A nanobody on the helical face of an armadillo repeat protein

The surface this nanobody covers is mostly helical, with a patch of leucine, phenylalanine and methionine side chains bordered by a glutamine, a loop aspartate and several arginines. It belongs to a eukaryotic protein of the armadillo/beta-catenin repeat family.

Target sequence: MGDNLMQQSVSLLQVKDPLFKRMGASRLARFAIDDERRMKIVEIGGAQHLLNMLESARDDRTRKEALKALFAISKSGQDSNLSAN

Starting binder: DVQLVESGGGLVNPGGSLRLSCAASGRTFSIYLMGWFRQAPGKEREFVVAISSSGSTADAVSLEGRFTISRDNAKNTVYLQINSLRPEDTAVYYCASSSSDDSAGGFLEGEADYWGQGTLVTVSS

Predicted complex (target, then binder):
Amino acid sequence: MGDNLMQQSVSLLQVKDPLFKRMGASRLARFAIDDERRMKIVEIGGAQHLLNMLESARDDRTRKEALKALFAISKSGQDSNLSAN
Amino acid sequence: DVQLVESGGGLVNPGGSLRLSCAASGRTFSIYLMGWFRQAPGKEREFVVAISSSGSTADAVSLEGRFTISRDNAKNTVYLQINSLRPEDTAVYYCASSSSDDSAGGFLEGEADYWGQGTLVTVSS
């Protein structure tokens, strides 16, 4: 069941309303508890969508949620997946 | 406080459609996020759809777009349109709401400030 919620969280990053984007980012940060989970989030496009969320953010709360999630998924050997931005 | 009352559940044939209603009353001006969840027998309650105060919506990816939420602000009512019904859609459907950005953070996990009593949808085989 964690995979459904992870995919749901990534899909929320693509909704226009920042409330849904923040919900998705917050949940992804809580998923990022180990390297396996972090790699899975990247595999389904979570890192790219979080970068897009950060770039388009128009308020500090949305920006902070995106950064927190990006930091959580980039720990250890995941830095190369986020370097493009 | 907010009170939520669902209606519209019943027995439907596979492939059919059904519209559920959730009427909100009380301090409805404090509603920030509303949505629908469902719980099938023996399963955990799961997220279906949500609508924000701005009118933006999000739906569960696993439900393949068959579930649509809409809102009538004049009636303080949200609707759940369920199309292409399948036997696995048989569940008790719950309306839920959150009153703040903070309380909405756990919404995907089924954390909401107010819940309705639920309405049963049965899809025959």

Residues are numbered sequentially along each chain, without an antibody numbering scheme. All structures and outcomes here come from comparing computed models, and none is measured. Each trial mutates the binder and is compared with the parent, the best design up to that point.

Trial 1 combines Tyr32Trp in CDR1, Ser52Ala in CDR2 and Phe107Gly in CDR3. In the parent, Tyr32 rests on target Leu19, Ser52 hydrogen-bonds to target Asp17 and touches Phe20, and Phe107 lies against target Met23. The set is predicted to weaken binding greatly. No reliable pose emerges. Losing both a hydrogen-bonding hydroxyl and an aromatic ring could explain this, though the three effects cannot be separated.

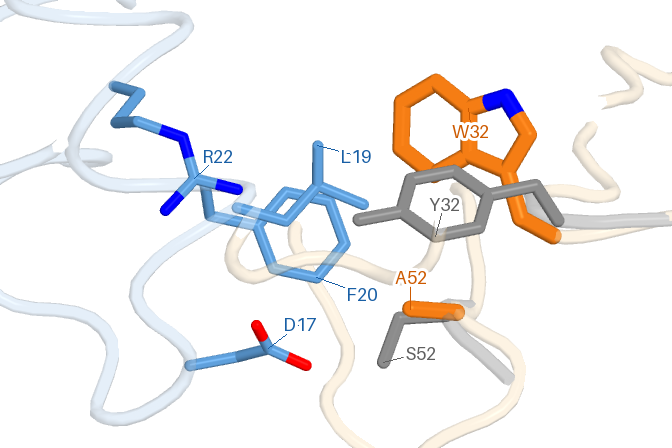
Ser52Ala and Tyr32Trp laid onto the parent's pose near target Asp17, Leu19 and Phe20, with old side chains gray, new ones orange and target residues blue. Only one of the repeated predictions is pictured each time, with dashes for its possible hydrogen bonds; a bond that most other predictions lack is treated as absent in the text.

Trial 2 pairs Tyr32Phe with Leu33His in CDR1, where Tyr32 meets target Leu19 and Leu33 spans target Leu19, Phe20 and Met23. The prediction marks the pair as affinity-reducing. Phe32 makes no consistent contact, His33 keeps Leu19 and Met23 but misses Phe20, and binder Leu108 loses Met23. A polar imidazole may suit this greasy patch less well than leucine.

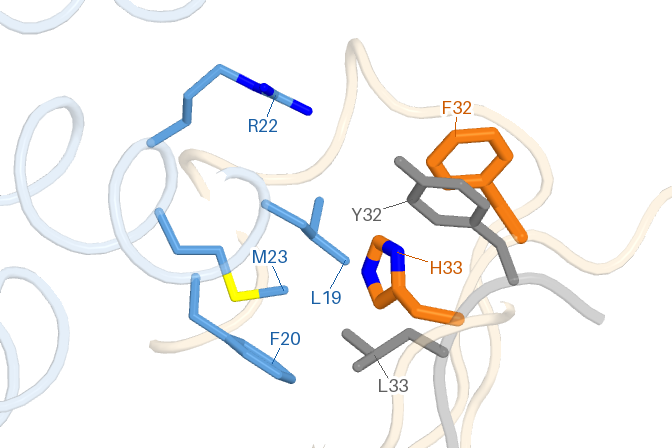
Leu33His and Tyr32Phe beside target Leu19, Phe20 and Met23.

Trial 3 makes Tyr32Phe, Ile51Ala and Ser52Lys. Tyr32 leans on target Leu19, Ile51 of CDR2 grazes target Phe20, and Ser52 engages target Asp17 and Phe20. The computed verdict on binding is strongly unfavorable. Phe32 holds Leu19, Ala51 has no stable contact, and Lys52 forms a salt bridge with Asp17 while touching Leu19 and Phe20. However, binder Ser54 loses its hydrogen bond to Asp17, and binder Phe47 and Asp59 lose target Gln8. The long lysine may displace its neighbors, at a cost the new ion pair does not repay.

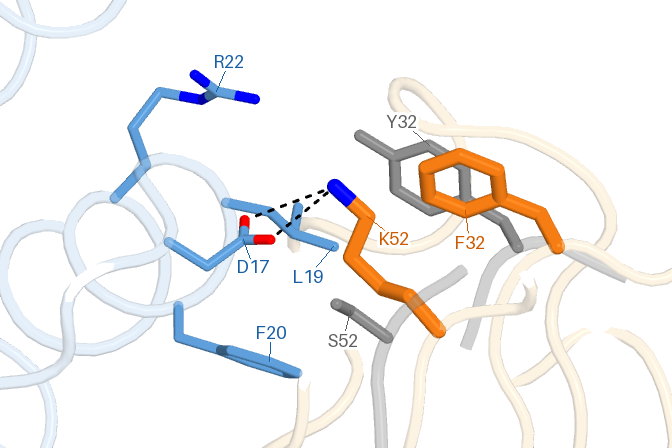
Ser52Lys and Tyr32Phe with target Asp17, Leu19 and Phe20.

Trial 4 brings Leu33Met and Ser56Thr. Leu33 covers target Leu19, Phe20 and Met23, while Ser56 in CDR2 sits against target Asp17. The predicted change in binding is a decrease. Met33 keeps the same partners and Thr56 adds Phe20, so the contacts do not explain the loss.

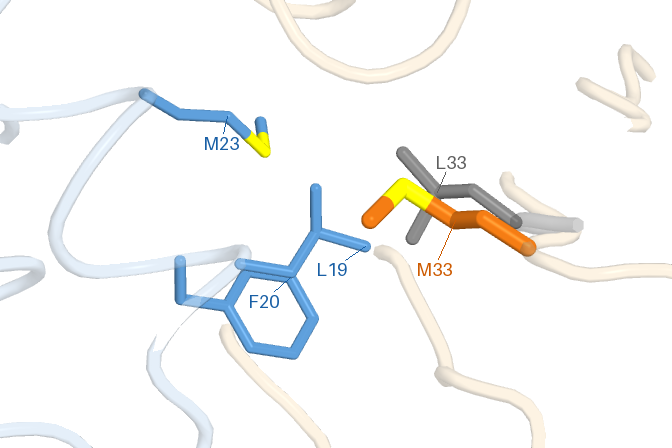
Leu33Met among target Leu19, Phe20 and Met23.

Trial 5 joins Tyr32Phe, Leu33Val and Asp101Val. The first two positions share target Leu19, with Leu33 also reaching Phe20 and Met23, and Asp101 of CDR3 forms salt bridges with target Arg22 and Arg61. These mutations are expected to weaken binding sharply. The model finds no dependable placement for the binder. Plausibly, valine is too short at position 33, and at 101 it cannot balance the arginines' charge.

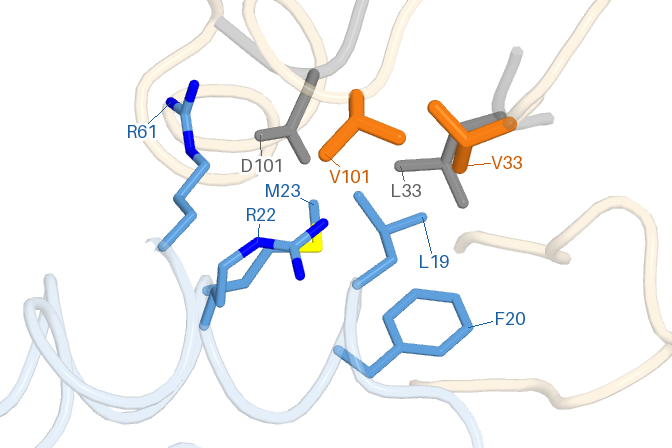
Asp101Val and Leu33Val with target Leu19, Phe20, Arg22, Met23 and Arg61.

Trial 6 introduces Ser56Leu and Leu108Phe. Ser56 adjoins target Asp17, and Leu108 of CDR3 nestles among target Gln8, Leu12 and Met23. The pair is predicted to be strongly affinity-reducing. Its pose is uncertain. Leucine offers a carboxylate no polar partner, and a rigid phenyl ring may fit poorly where a branched chain sat.

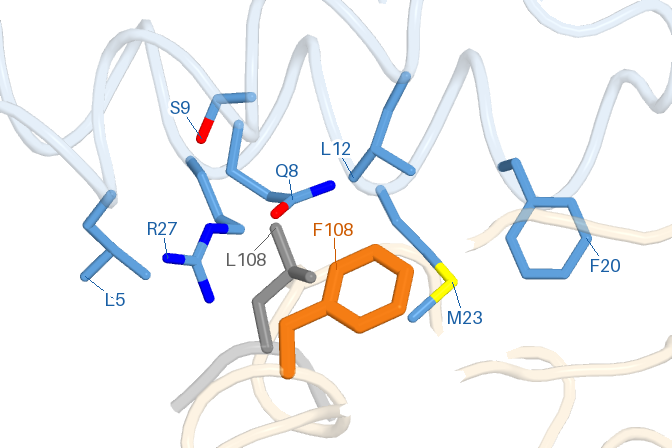
Leu108Phe near target Gln8, Leu12 and Met23.

Trial 7 combines Ser54Arg in CDR2 with Ala104Val and Gly105Leu in CDR3. Ser54 hydrogen-bonds to target Asp17, Ala104 skims target Leu19 and Met23, and Gly105 only brushes target Arg30. The computed call on binding is favorable, and this variant becomes the parent. Val104 now packs against Leu19. Leu105 lies across target Arg22, Ser26 and Glu65, and makes a backbone hydrogen bond to Arg30. Arg54 hardly reaches Asp17, binder Tyr32 leaves Leu19, and binder Asp101 loses its salt bridge to Arg22. The added CDR3 packing probably outweighs these losses, since even charged residues offer methylene groups for a leucine to cover.

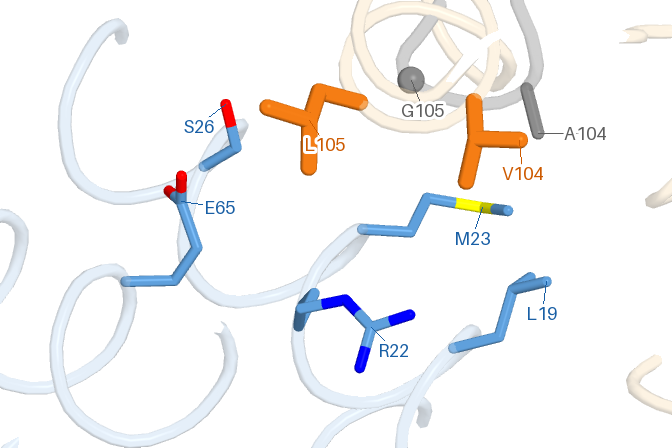
Gly105Leu and Ala104Val against target Leu19, Arg22, Ser26 and Glu65.

Trial 8 makes Val104Pro, Leu105Gly and Glu109Phe in CDR3. Val104 touches target Leu19, Leu105 covers target Arg22, Ser26 and Glu65, and Glu109 rests on target Arg27 while pairing with Arg30. Predicted binding shows a large decrease. No trustworthy complex results. Removing the leucine's packing and the glutamate's charge may both contribute, and proline could also bend the loop.

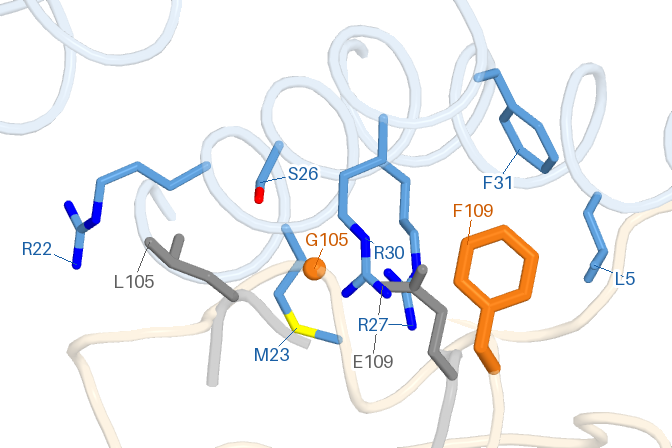
Leu105Gly and Glu109Phe near target Arg22, Ser26, Arg27 and Arg30.

Trial 9 tests Ser52Asp, Leu105Phe and Gly106Ser. Ser52 hydrogen-bonds to target Asp17, Leu105 lies over target Arg22, Ser26 and Glu65, and Gly106 of CDR3 is in faint contact with target Arg30. The trio is modelled as weakening binding greatly. The binder cannot be placed with confidence. Asp52 would set one carboxylate against another, and Phe105 may crowd the helix.

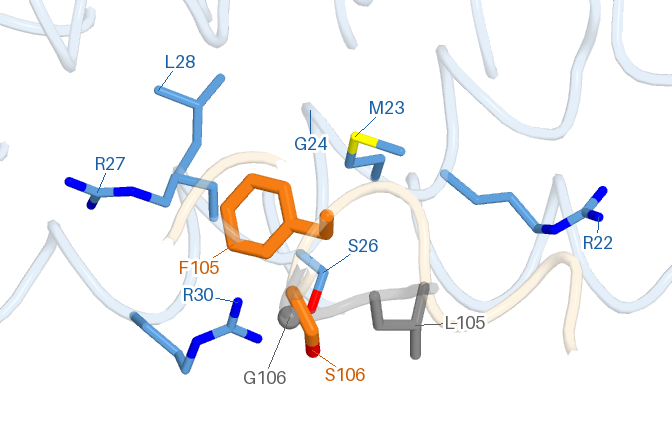
Leu105Phe and Gly106Ser laid onto the parent's pose near target Arg22, Ser26 and Arg30.

Trial 10 pairs Ala50Trp in CDR2 with Glu109Asp. Ala50 touches target Phe20, and Glu109 lies along target Arg27 with a salt bridge to Arg30. The prediction is roughly affinity-neutral, and the parent is kept. Trp50 reaches target Gln8, Leu12, Phe20 and Met23, Asp109 pairs with both arginines, and binder Phe47 and Leu108 pick up target Leu5. Meanwhile binder Leu33 loses target Leu19, and Leu105 loses target Glu65. The binder seems to trade contacts at one side of the site for contacts at the other.

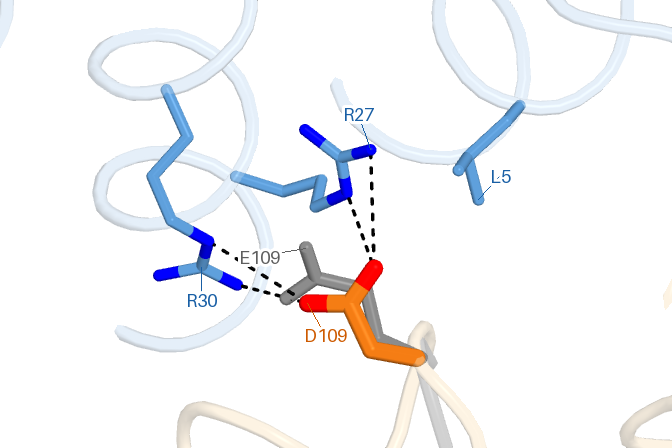
Glu109Asp with target Leu5, Arg27 and Arg30.

Trial 11 makes Asp101Glu and Leu105Asp. Asp101 packs and pairs with target Arg61, while Leu105 spans target Arg22, Ser26 and Glu65. The modelled effect on binding is very unfavorable. Glu101 forms salt bridges with both Arg22 and Arg61. Asp105 retains the backbone hydrogen bond to target Arg30, but gives up the packing and puts a negative charge near Glu65, which is the likelier source of the loss.

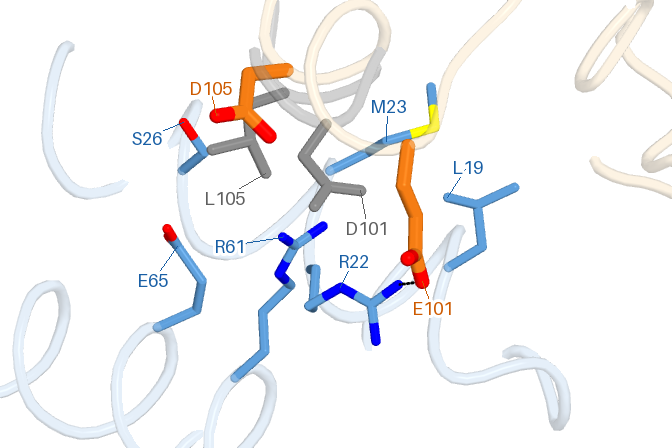
Leu105Asp and Asp101Glu with target Arg22, Ser26, Arg61 and Glu65.

Trial 12 changes the same positions with Asp101Gly and Leu105Gly, replacing the partner of target Arg61 and the side chain over target Arg22, Ser26 and Glu65. The computed change in binding is a steep decrease. Both glycines merely skim the target. Further away, binder Ser52 and Ser56 lose target Phe20, and Leu108 loses target Arg27. This suggests that the two side chains together help seat the whole binder.

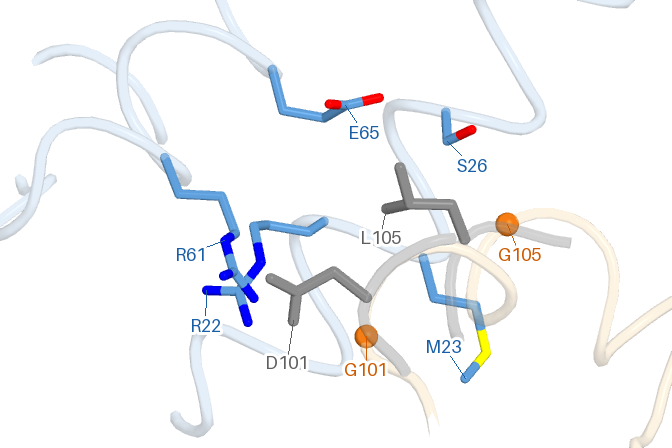
Leu105Gly and Asp101Gly facing target Arg22, Ser26, Arg61 and Glu65.

Trial 13 combines Ser56Met and Leu108His. In this parent, Ser56 hydrogen-bonds to target Asp17 and touches Phe20, while Leu108 contacts target Gln8, Leu12, Met23 and Arg27. The pair is predicted to weaken binding severely. The model settles on no convincing pose. As in trial 6, a hydroxyl beside Asp17 disappears and a ring replaces the leucine, so either change could be responsible.

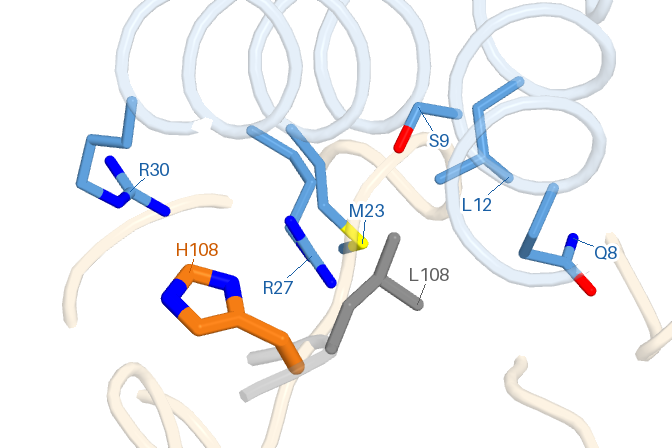
Leu108His laid onto the parent's pose near target Gln8, Leu12, Met23 and Arg27.

Trial 14 brings Ile51Leu, Ser56His and Leu105Ile. Ile51 grazes target Phe20, Ser56 engages target Asp17 and Phe20, and Leu105 covers target Arg22, Ser26 and Glu65. The computed result is affinity-reducing. Leu51 still grazes Phe20, and His56 keeps the hydrogen bond to Asp17 but loses Phe20. Ile105 packs only on Ser26 and lacks the backbone bond to target Arg30. Binder Asp101 and Glu111 gain salt bridges to Arg22 and Arg30, respectively, and Leu108 reaches target Leu5, without making up the difference. Branching nearer the backbone may deny isoleucine the leucine's fit.

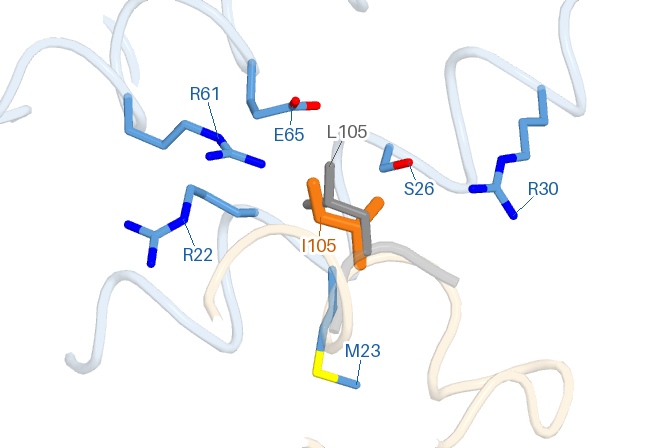
Leu105Ile with target Arg22, Ser26, Arg30 and Glu65.

Trial 15 pairs Asp59Glu in CDR2 with Gly106Val. Asp59 makes a backbone hydrogen bond to target Gln8, and Gly106 brushes target Arg30. The predicted effect on binding is favorable, and both mutations pass into the parent. Each new residue keeps its predecessor's contact, while binder Asp101 regains its salt bridge to target Arg22 and Leu108 leaves target Arg27. Valine might restrain the loop usefully, but the contacts offer no clear explanation.

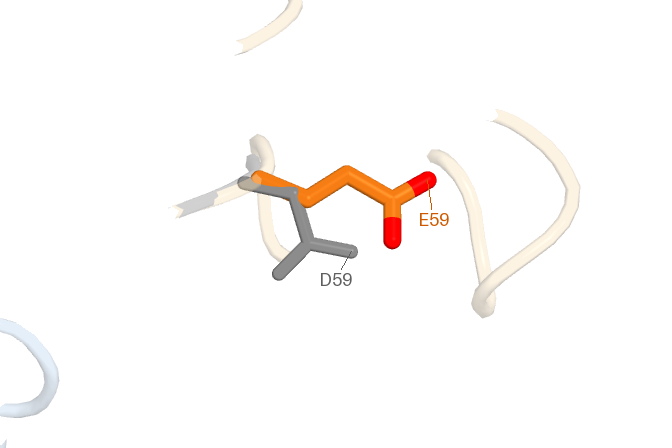
Asp59Glu, with no target residue near enough to be drawn.

Trial 16 makes Ala58Val in CDR2 along with Leu108Ala and Glu109Thr. Ala58 touches target Phe20, Leu108 sits among target Gln8, Leu12 and Met23, and Glu109 meets target Arg27 and pairs with Arg30. Modelled binding undergoes a large decrease. No reliable pose remains. Alanine probably leaves the leucine's space unfilled, threonine cannot form the salt bridge, and valine may crowd Phe20.

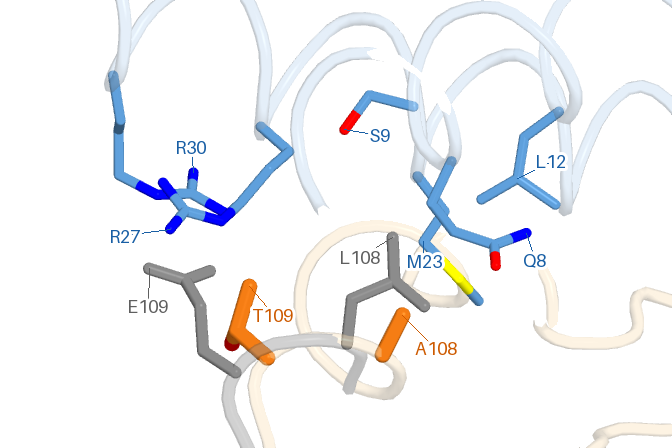
Leu108Ala and Glu109Thr laid onto the parent's pose near target Gln8, Leu12, Met23, Arg27 and Arg30.

The best design overall comes from trial 15 and carries Ser54Arg, Asp59Glu, Ala104Val, Gly105Leu and Gly106Val. Its interface is modelled with confidence, and it is predicted to bind far better than the starting nanobody.

Final binder: DVQLVESGGGLVNPGGSLRLSCAASGRTFSIYLMGWFRQAPGKEREFVVAISSRGSTAEAVSLEGRFTISRDNAKNTVYLQINSLRPEDTAVYYCASSSSDDSVLVFLEGEADYWGQGTLVTVSS

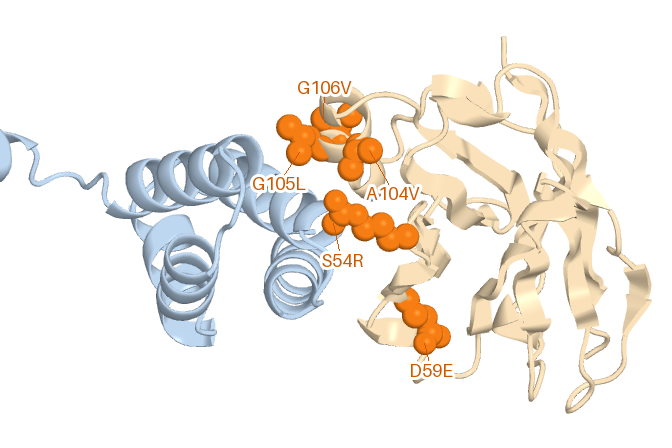
The whole final complex, with the target pale blue, the binder pale orange and the side chains that differ from the start as orange spheres.

Because every trial changes several residues, the lessons for single positions remain inferences. The predictions favor hydrophobic cover for target Leu12, Leu19, Phe20 and Met23, supplied by binder Leu33, Val104, Phe107 and Leu108, with Ala50 and Ala58 beside Phe20. They also favor leucine at binder position 105, lying across target Arg22, Ser26 and Glu65. Every variant that replaces Leu33, Leu105 or Leu108 fares worse than its parent, even with another hydrophobic residue in its place.

Around this core, the predictions favor small hydroxyl side chains at binder positions 52 and 56, specifically serines, facing target Asp17. They favor acidic residues at 101, for target Arg22 and Arg61, and at 109, for target Arg27 and Arg30. Binder Phe47 and the backbone bonds of Glu59 and Val61 hold target Gln8. The changes to avoid are a negative charge beside target Asp17 or Glu65, loss of the acids facing the arginines, and rings or much smaller side chains in place of the interface leucines.